Mutating a helical minibinder against NusG

The target is NusG, a bacterial transcription termination and antitermination protein. The site combines a largely nonpolar stretch of loops, rich in accessible backbone groups, with neighbouring strands and a helix that carry charged side chains.

Target sequence: MTEKKHEWFTVQTYSGYENKVKANLDQRIASMGMENKIFRVLVPTEERVVVKDGKSRRISHKLFPSYVLVEMIMDEQSWYVVRHTPGVTGFIGAGNHPLPITDSEIDEILVKIGEKEAAPAPKVEIDCEIGDRVRVASGPLAGMEGPVTEISPGKGKVKFSASVFGHDTEIEVDYAELEKL

Starting binder sequence: RPRLSRERRRELRAAFREGARAGLRAFIRIRLELVDEDEEAADEANELFDEFMARYRRNPEEFIRELREQQ

The two are predicted to dock like this:
Amino acid sequence: MTEKKHEWFTVQTYSGYENKVKANLDQRIASMGMENKIFRVLVPTEERVVVKDGKSRRISHKLFPSYVLVEMIMDEQSWYVVRHTPGVTGFIGAGNHPLPITDSEIDEILVKIGEKEAAPAPKVEIDCEIGDRVRVASGPLAGMEGPVTEISPGKGKVKFSASVFGHDTEIEVDYAELEKL
Amino acid sequence: RPRLSRERRRELRAAFREGARAGLRAFIRIRLELVDEDEEAADEANELFDEFMARYRRNPEEFIRELREQQ
């Protein structure tokens, strides 16, 4: 009750008006003193290289034509300011209840447009050491075994050396698929 | 010619059977997964999403029921 959640919402606009809506809304946020409730207006775009008639051209491509993403605290006042910005046709949602974009969805969009680095894989605690003998217990490589040669805790992967047709081969698998011998 | 695949259309339709939030999630995922040269597929995805969302806004319970009956 004491906290307001910053959420991202999808706002529909007339086709082709996305940048005009962003400019209009940015100006309204400032003039109406809404900076503490409406934090960002985003028209997600990426640059593409398009080859036509043997020539490359660099173009800016909107990921979601007719839509603008808005980071805001939703209440009656902030809703009103966004909804009545020229060019806005409404919020995406069920009836009059706007549907927020989840944190993971907005992160993927920000990564796609180059504004955020991809999150690193979760670190996995691994209880084997280099030199330990391990065997693959599951998956398509089950039954292969050998000494551990490298451990990547940040990716949860382990490399070990296995004999394949008389040749030592370095094999990388998820730690969860291994058992210590 | 490149177009939105039957699998993608079915994916979006299936998501909307579960509601508008699932529909939005599926739409975002589809748009992020399309390759750059699939502009016609991207346009078709936008059109299908706009159609489904408009029908959902008009009568959510009826629209979900219709999608479930078409399975």

The binder has 71 residues and meets NusG with its second and third helices. Helix 2 lies against target Leu99, Phe64 and Ile109, with salt bridges to target Glu105 and Arg48. Helix 3 reaches target Tyr67 and the loop around Ile92. Every structure and outcome here comes from a predictive model, and none is measured. Each trial mutates the best design so far, called the parent.

Trial 1. R25Y with Y56I is predicted to be deleterious. In the parent, Arg25 on helix 2 forms a salt bridge with target Glu105, and Tyr56 on helix 3 rests against target Ala94. The variant has no reliable placement, so its contacts are unknown. Either the lost charge or the lost aromatic ring could be responsible. The starting design remains the parent.

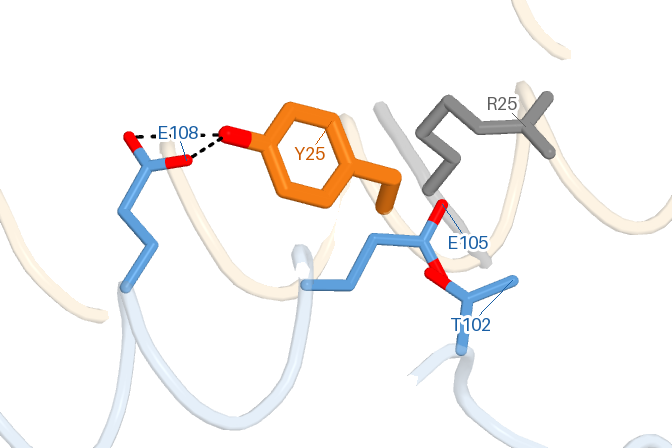
Binder mutation R25Y near target Thr102, Glu105 and Glu108, with the old side chain in gray, the new one in orange and target residues in blue. Here and below, any dashes link polar atoms that lie close in one sampled model; the description keeps to bonds found in a majority of the models.

Trial 2. The predicted effect of R25F with D50L is negative. Binder Arg25 again gives up its pairing with target Glu105, and leucine cannot supply the hydrogen bond from Asp50, on binder helix 3, to target Tyr67. The model cannot settle on a bound arrangement. Nonpolar side chains may be poor replacements opposite these polar partners, and neither is kept.

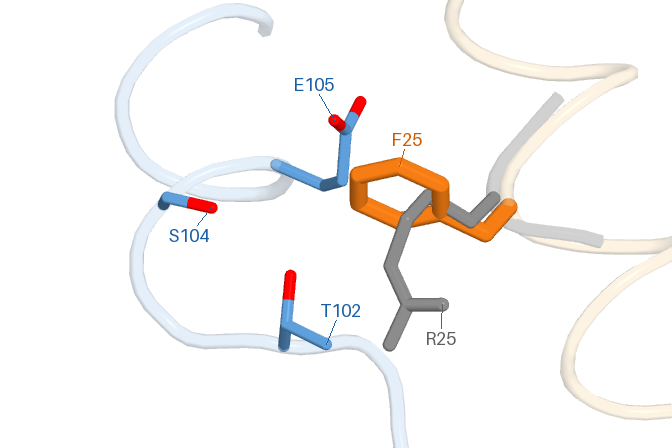
Binder mutation R25F beside target Thr102, Ser104 and Glu105.

Trial 3. R31H with R57N is predicted to be strongly beneficial. On helix 2, binder His31 does what arginine did, hydrogen bonding to the backbone of target Leu63 and lying against Phe64. On helix 3, binder Arg57 bonds to target Gln12 and the Phe91 backbone, whereas Asn57 bonds to the backbone of target Gly93 and Gly95 and touches Ala94. A short amide plausibly suits a loop whose glycines leave the backbone open.

Elsewhere, binder Leu24 gains contact with target Leu99, and binder Ile28 with target Phe64 and Ile101. Binder Phe27 and Phe49 lose their packing against target Phe64 and Tyr67, respectively, and binder Glu39 loses its salt bridge to target Arg48. Neither mutation can be credited alone, and both pass into the new parent.

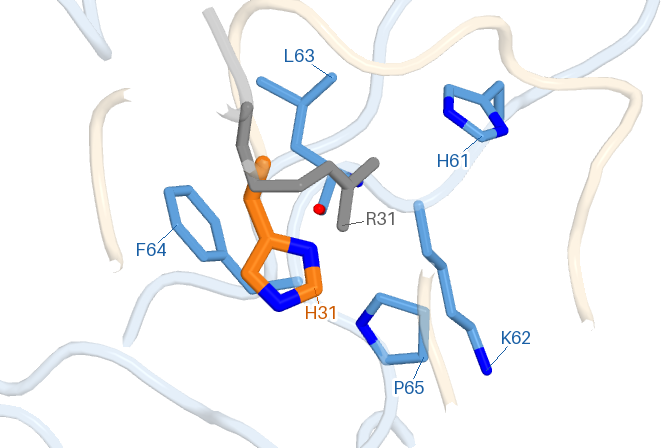
Binder mutation R31H alongside target residues His61 through Pro65.

Trial 4. With I28R and H31I, the design is far less likely to bind, by the model. The parent's Ile28 sits among target Phe64, Ile101, Glu105 and Ile109, a mostly nonpolar setting that probably accommodates arginine poorly. Isoleucine at binder position 31 has no side-chain donor for the backbone of target Leu63. No dependable complex emerges to separate these explanations, and the parent stays.

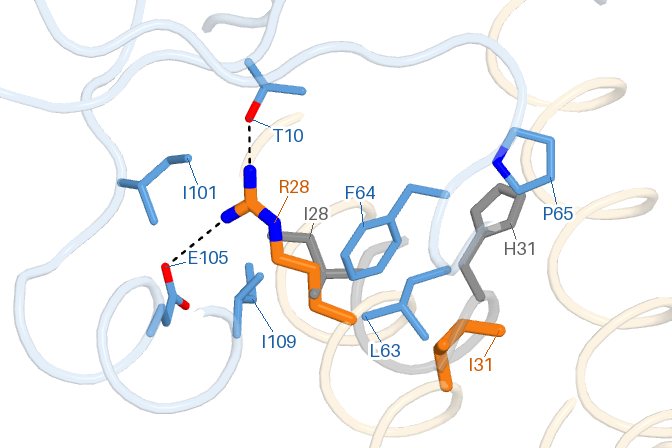
Binder mutations I28R and H31I among target Leu63, Phe64, Ile101, Glu105 and Ile109.

Trial 5. L24V with R25F has a large negative predicted effect. These helix 2 neighbours touch target Leu99 and Glu105, respectively, in the parent, while the variant's position is uncertain. Valine is shorter than leucine and less favorable in a helix, and phenylalanine would set an uncharged ring beside an acid. Either could contribute, and both are dropped.

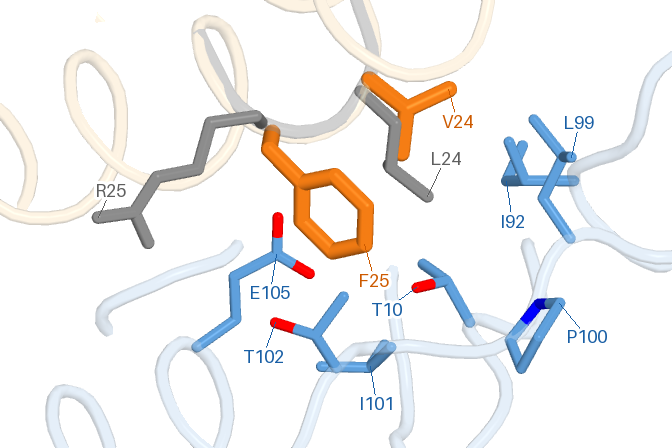
Binder mutations L24V and R25F, laid onto the parent's pose, near target Leu99, Pro100, Ile101 and Glu105.

Trial 6. N46W with F49V is predicted to be strongly deleterious. On helix 3 of the parent, Asn46 hydrogen bonds to the backbone of target Pro65, and binder Phe49 covers target Ile92. The model finds no convincing fit for the variant. Tryptophan may be too bulky to replace the small amide, and valine may be too short to replace the ring.

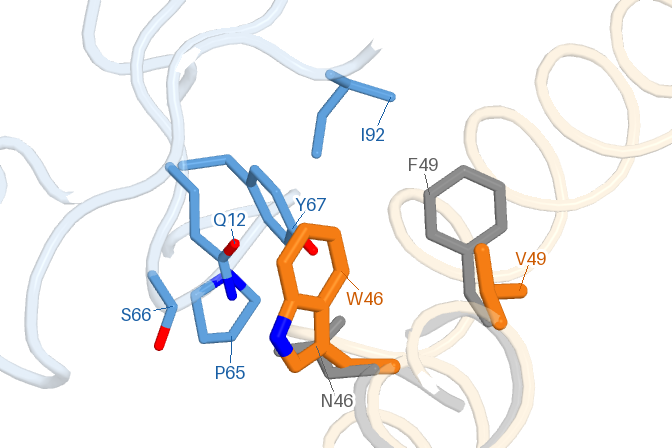
Binder mutations N46W and F49V, overlaid on the parent's pose, with target Pro65, Tyr67 and Ile92.

Trial 7. The model makes binding much less likely for L24P with D36N. Binder Leu24 normally leans on target Leu99, and binder Asp36, at the end of helix 2, pairs with target Arg48. The new contacts cannot be assigned. Proline tends to break helices and asparagine cannot form a salt bridge, so the cost could lie in the fold, the interface or both.

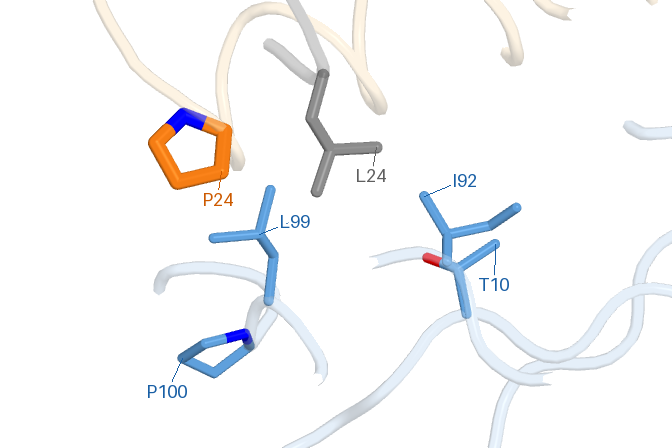
Binder mutation L24P, placed in the parent's pose, near target Thr10, Ile92, Leu99 and Pro100.

Trial 8. For R21Q with D36S, the predicted effect is strongly negative. The parent's Arg21, on helix 2, bonds to the backbone of target Pro100 and pairs with Glu105, while binder Asp36 pairs with target Arg48. Both replacements are uncharged, and the variant is not placed with any certainty. Losing either salt bridge may be the cause.

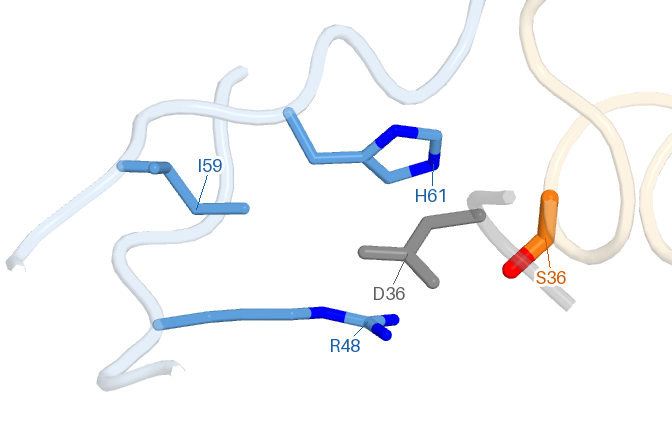
Binder mutation D36S, laid onto the parent's pose, beside target Arg48, Ile59 and His61.

Trial 9. R21I with L32F is predicted to be highly deleterious. Isoleucine cannot reproduce the polar bonds from binder Arg21 to target Pro100 and Glu105. Further along helix 2, binder Leu32 fits against target Ile109 and Lys112, where a rigid ring may crowd the target's helix. This remains conjecture without a trustworthy structure for the variant.

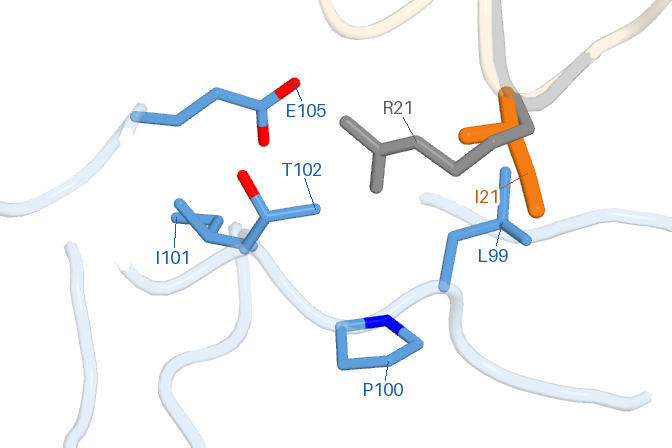
Binder mutation R21I, overlaid on the parent's pose, near target Leu99, Pro100 and Glu105.

Trial 10. I28M and R29G together leave the design far less likely to bind, by the model. Binder Ile28 occupies the patch around target Ile101 and Ile109, and binder Arg29 forms a salt bridge with target Glu108. The variant's binding mode is unresolved. Methionine stays nonpolar but is more flexible, while glycine removes the charge and may loosen helix 2. The parent is still the design from trial 3.

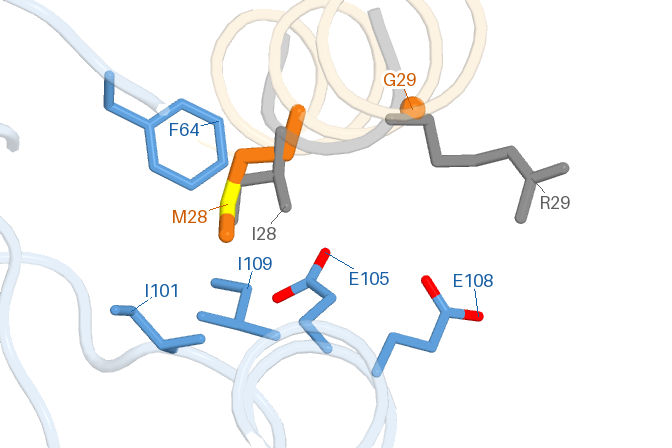
Binder mutations I28M and R29G with target Phe64, Ile101, Glu105, Glu108 and Ile109.

Trial 11. N46M with the reversion N57R has a strongly negative predicted effect. Binder Met46 lies against target Phe64 and Pro65 but lacks asparagine's hydrogen bond to the Pro65 backbone. Binder Arg57 returns to target Gln12 and Phe91, giving up the bonds to Gly93 and Gly95. Packing also shifts: binder Met53 gains target Ile92, for example, while binder Leu24 loses target Leu99. The added nonpolar contacts apparently do not repay what is lost, though the two mutations cannot be judged separately.

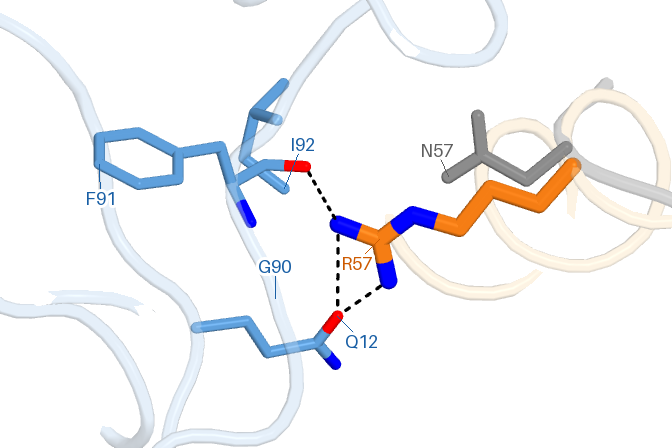
Binder mutation N57R, with the parent laid onto the variant's pose, near target Gln12, Gly90, Phe91 and Ile92.

Trial 12. F49Y with N57I is predicted to be strongly deleterious. Tyrosine adds a hydroxyl to the binder ring that meets target Ile92, and isoleucine removes the amide that bonds to target Gly93 and Gly95. The model offers no credible pose. Burying a hydroxyl could be costly, as could pressing a branched hydrocarbon against open backbone. Neither mutation is kept.

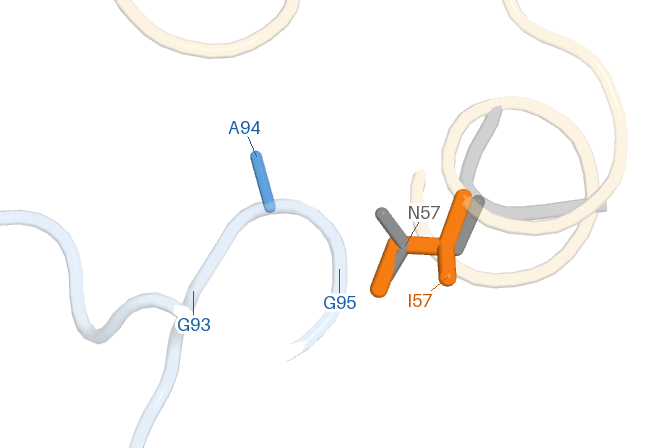
Binder mutation N57I, placed in the parent's pose, beside target Gly93, Ala94 and Gly95.

Trial 13. For R21Q with N46Q, the predicted effect is positive. Binder Gln21 loses the salt bridge to target Glu105 but keeps the bond to the Pro100 backbone and rests on Leu99. Binder Gln46 keeps the bond to the backbone of target Pro65 and adds packing against Phe64 and Tyr67, plausibly through its extra methylene group.

Binder Phe27 also regains target Phe64, and target Arg48 picks up a backbone hydrogen bond from binder Val35 and a salt bridge from binder Glu39. Binder Ile28 loses target Phe64 and Ile109, and binder Leu32 no longer packs against target Lys112. Because R21Q also appears in trial 8, D36S now looks the likelier liability there, unless N46Q compensates here. Both mutations enter the new parent.

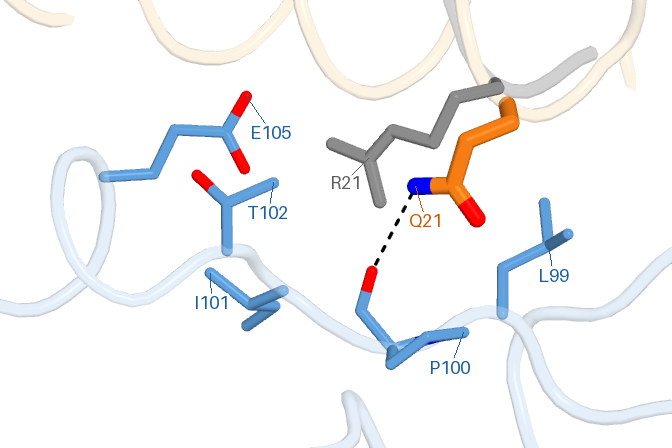
Binder mutation R21Q beside target Leu99, Pro100 and Glu105.

Trial 14. With F27W and Q46L, binding is much less likely, by the model. Binder Phe27, on helix 2, touches both target Phe64 and Tyr67, whereas Trp27 keeps only Phe64. Binder Leu46 retains target Tyr67 but loses Phe64 and the bond to the Pro65 backbone. Together with trials 6 and 11, this suggests that binder position 46 needs an amide, although each trial includes a second mutation. The parent is unchanged.

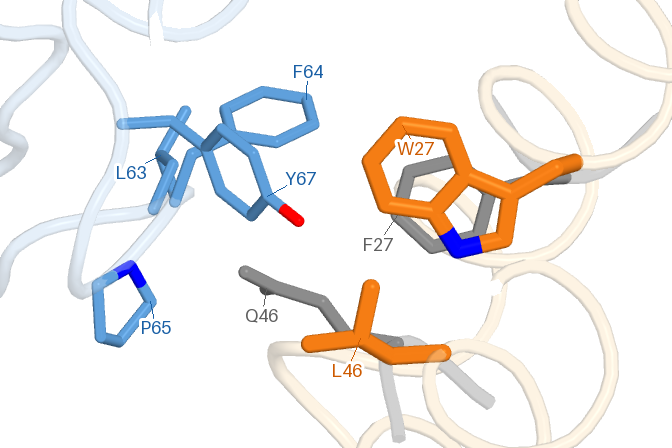
Binder mutations F27W and Q46L with target Leu63, Phe64, Pro65 and Tyr67.

Trial 15. V35Q with N57H is predicted to be deleterious. On helix 2, binder Gln35 keeps valine's contacts with target Arg48 and Leu63 and adds hydrogen bonds to Arg48, His61 and the Leu63 backbone. However, binder Asp36 loses its salt bridge to target Arg48, and binder His57 only grazes the glycine loop to which asparagine bonds. Either loss may outweigh the new hydrogen bonds, and the parent stays.

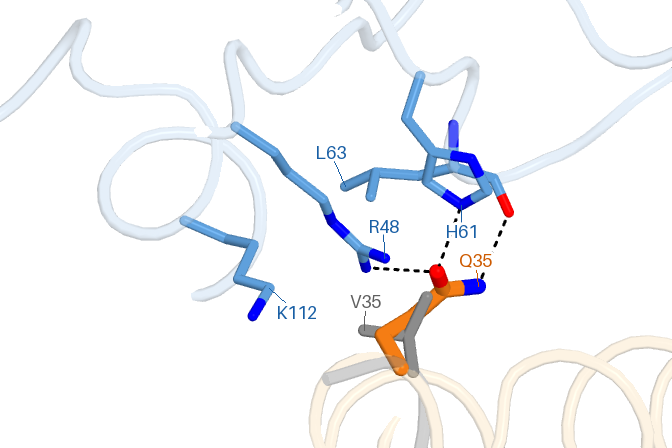
Binder mutation V35Q among target Arg48, His61, Leu63 and Lys112.

Trial 16. Q21E with N57E is predicted to be neutral. Binder Glu21 stays against target Leu99 but loses the bond to the Pro100 backbone, which binder Arg25 now supplies, perhaps in compensation. Binder Glu57 loses the bonds to target Gly93 and Gly95 and merely brushes Gly93. The contacts do not explain why this costs so little, and it cautions against treating those bonds as essential. The parent is retained.

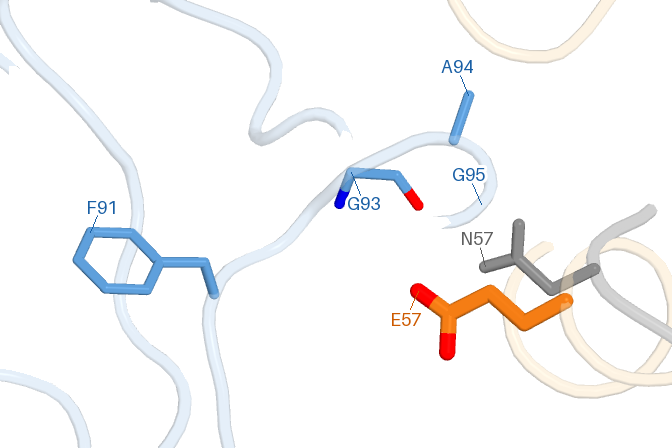
Binder mutation N57E near target Phe91, Gly93, Ala94 and Gly95.

The best design comes from trial 13 and carries R21Q, R31H, N46Q and R57N. By the model, it is far more likely to bind than the starting design, and its interface is predicted with confidence.

Final binder sequence: RPRLSRERRRELRAAFREGAQAGLRAFIRIHLELVDEDEEAADEAQELFDEFMARYNRNPEEFIRELREQQ

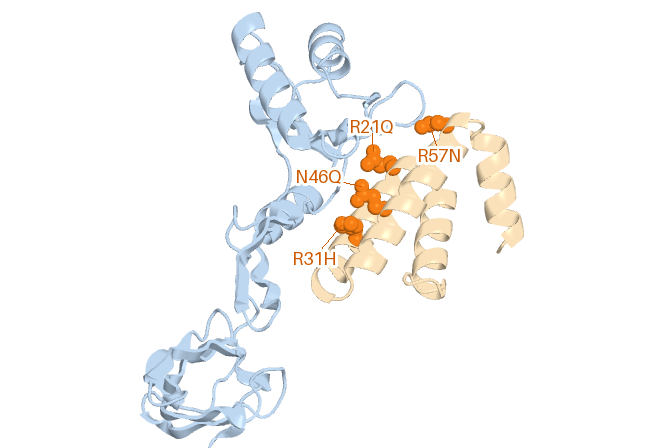
The whole final complex, with the target in pale blue, the binder in pale orange and the side chains that differ from the start as orange spheres.

The predictions favor a binder with a well-fitted nonpolar centre. Binder Leu24 and Met53 meet target Leu99, binder Phe27 meets target Phe64 and Tyr67, and binder Phe49 meets target Ile92. Binder Ile28 and Leu32 cover target Ile101 and Ile109, respectively. Around this centre, the model prefers uncharged polar side chains that reach the target's backbone: binder Gln21 to target Pro100, binder His31 to target Leu63, binder Gln46 to target Pro65, and binder Asn57 to target Gly93 and Gly95. Glutamate at both 21 and 57 is tolerated. At the edge, the favored design places binder Asp36 and Glu39 opposite target Arg48.

The predictions argue against neutralizing binder Asp36, putting an aromatic ring at 25, replacing the amide at 46 with a nonpolar side chain, reshaping or charging the nonpolar centre, and introducing proline at 24 or glycine at 29. All mutations come in pairs, so each preference for a single position is an inference.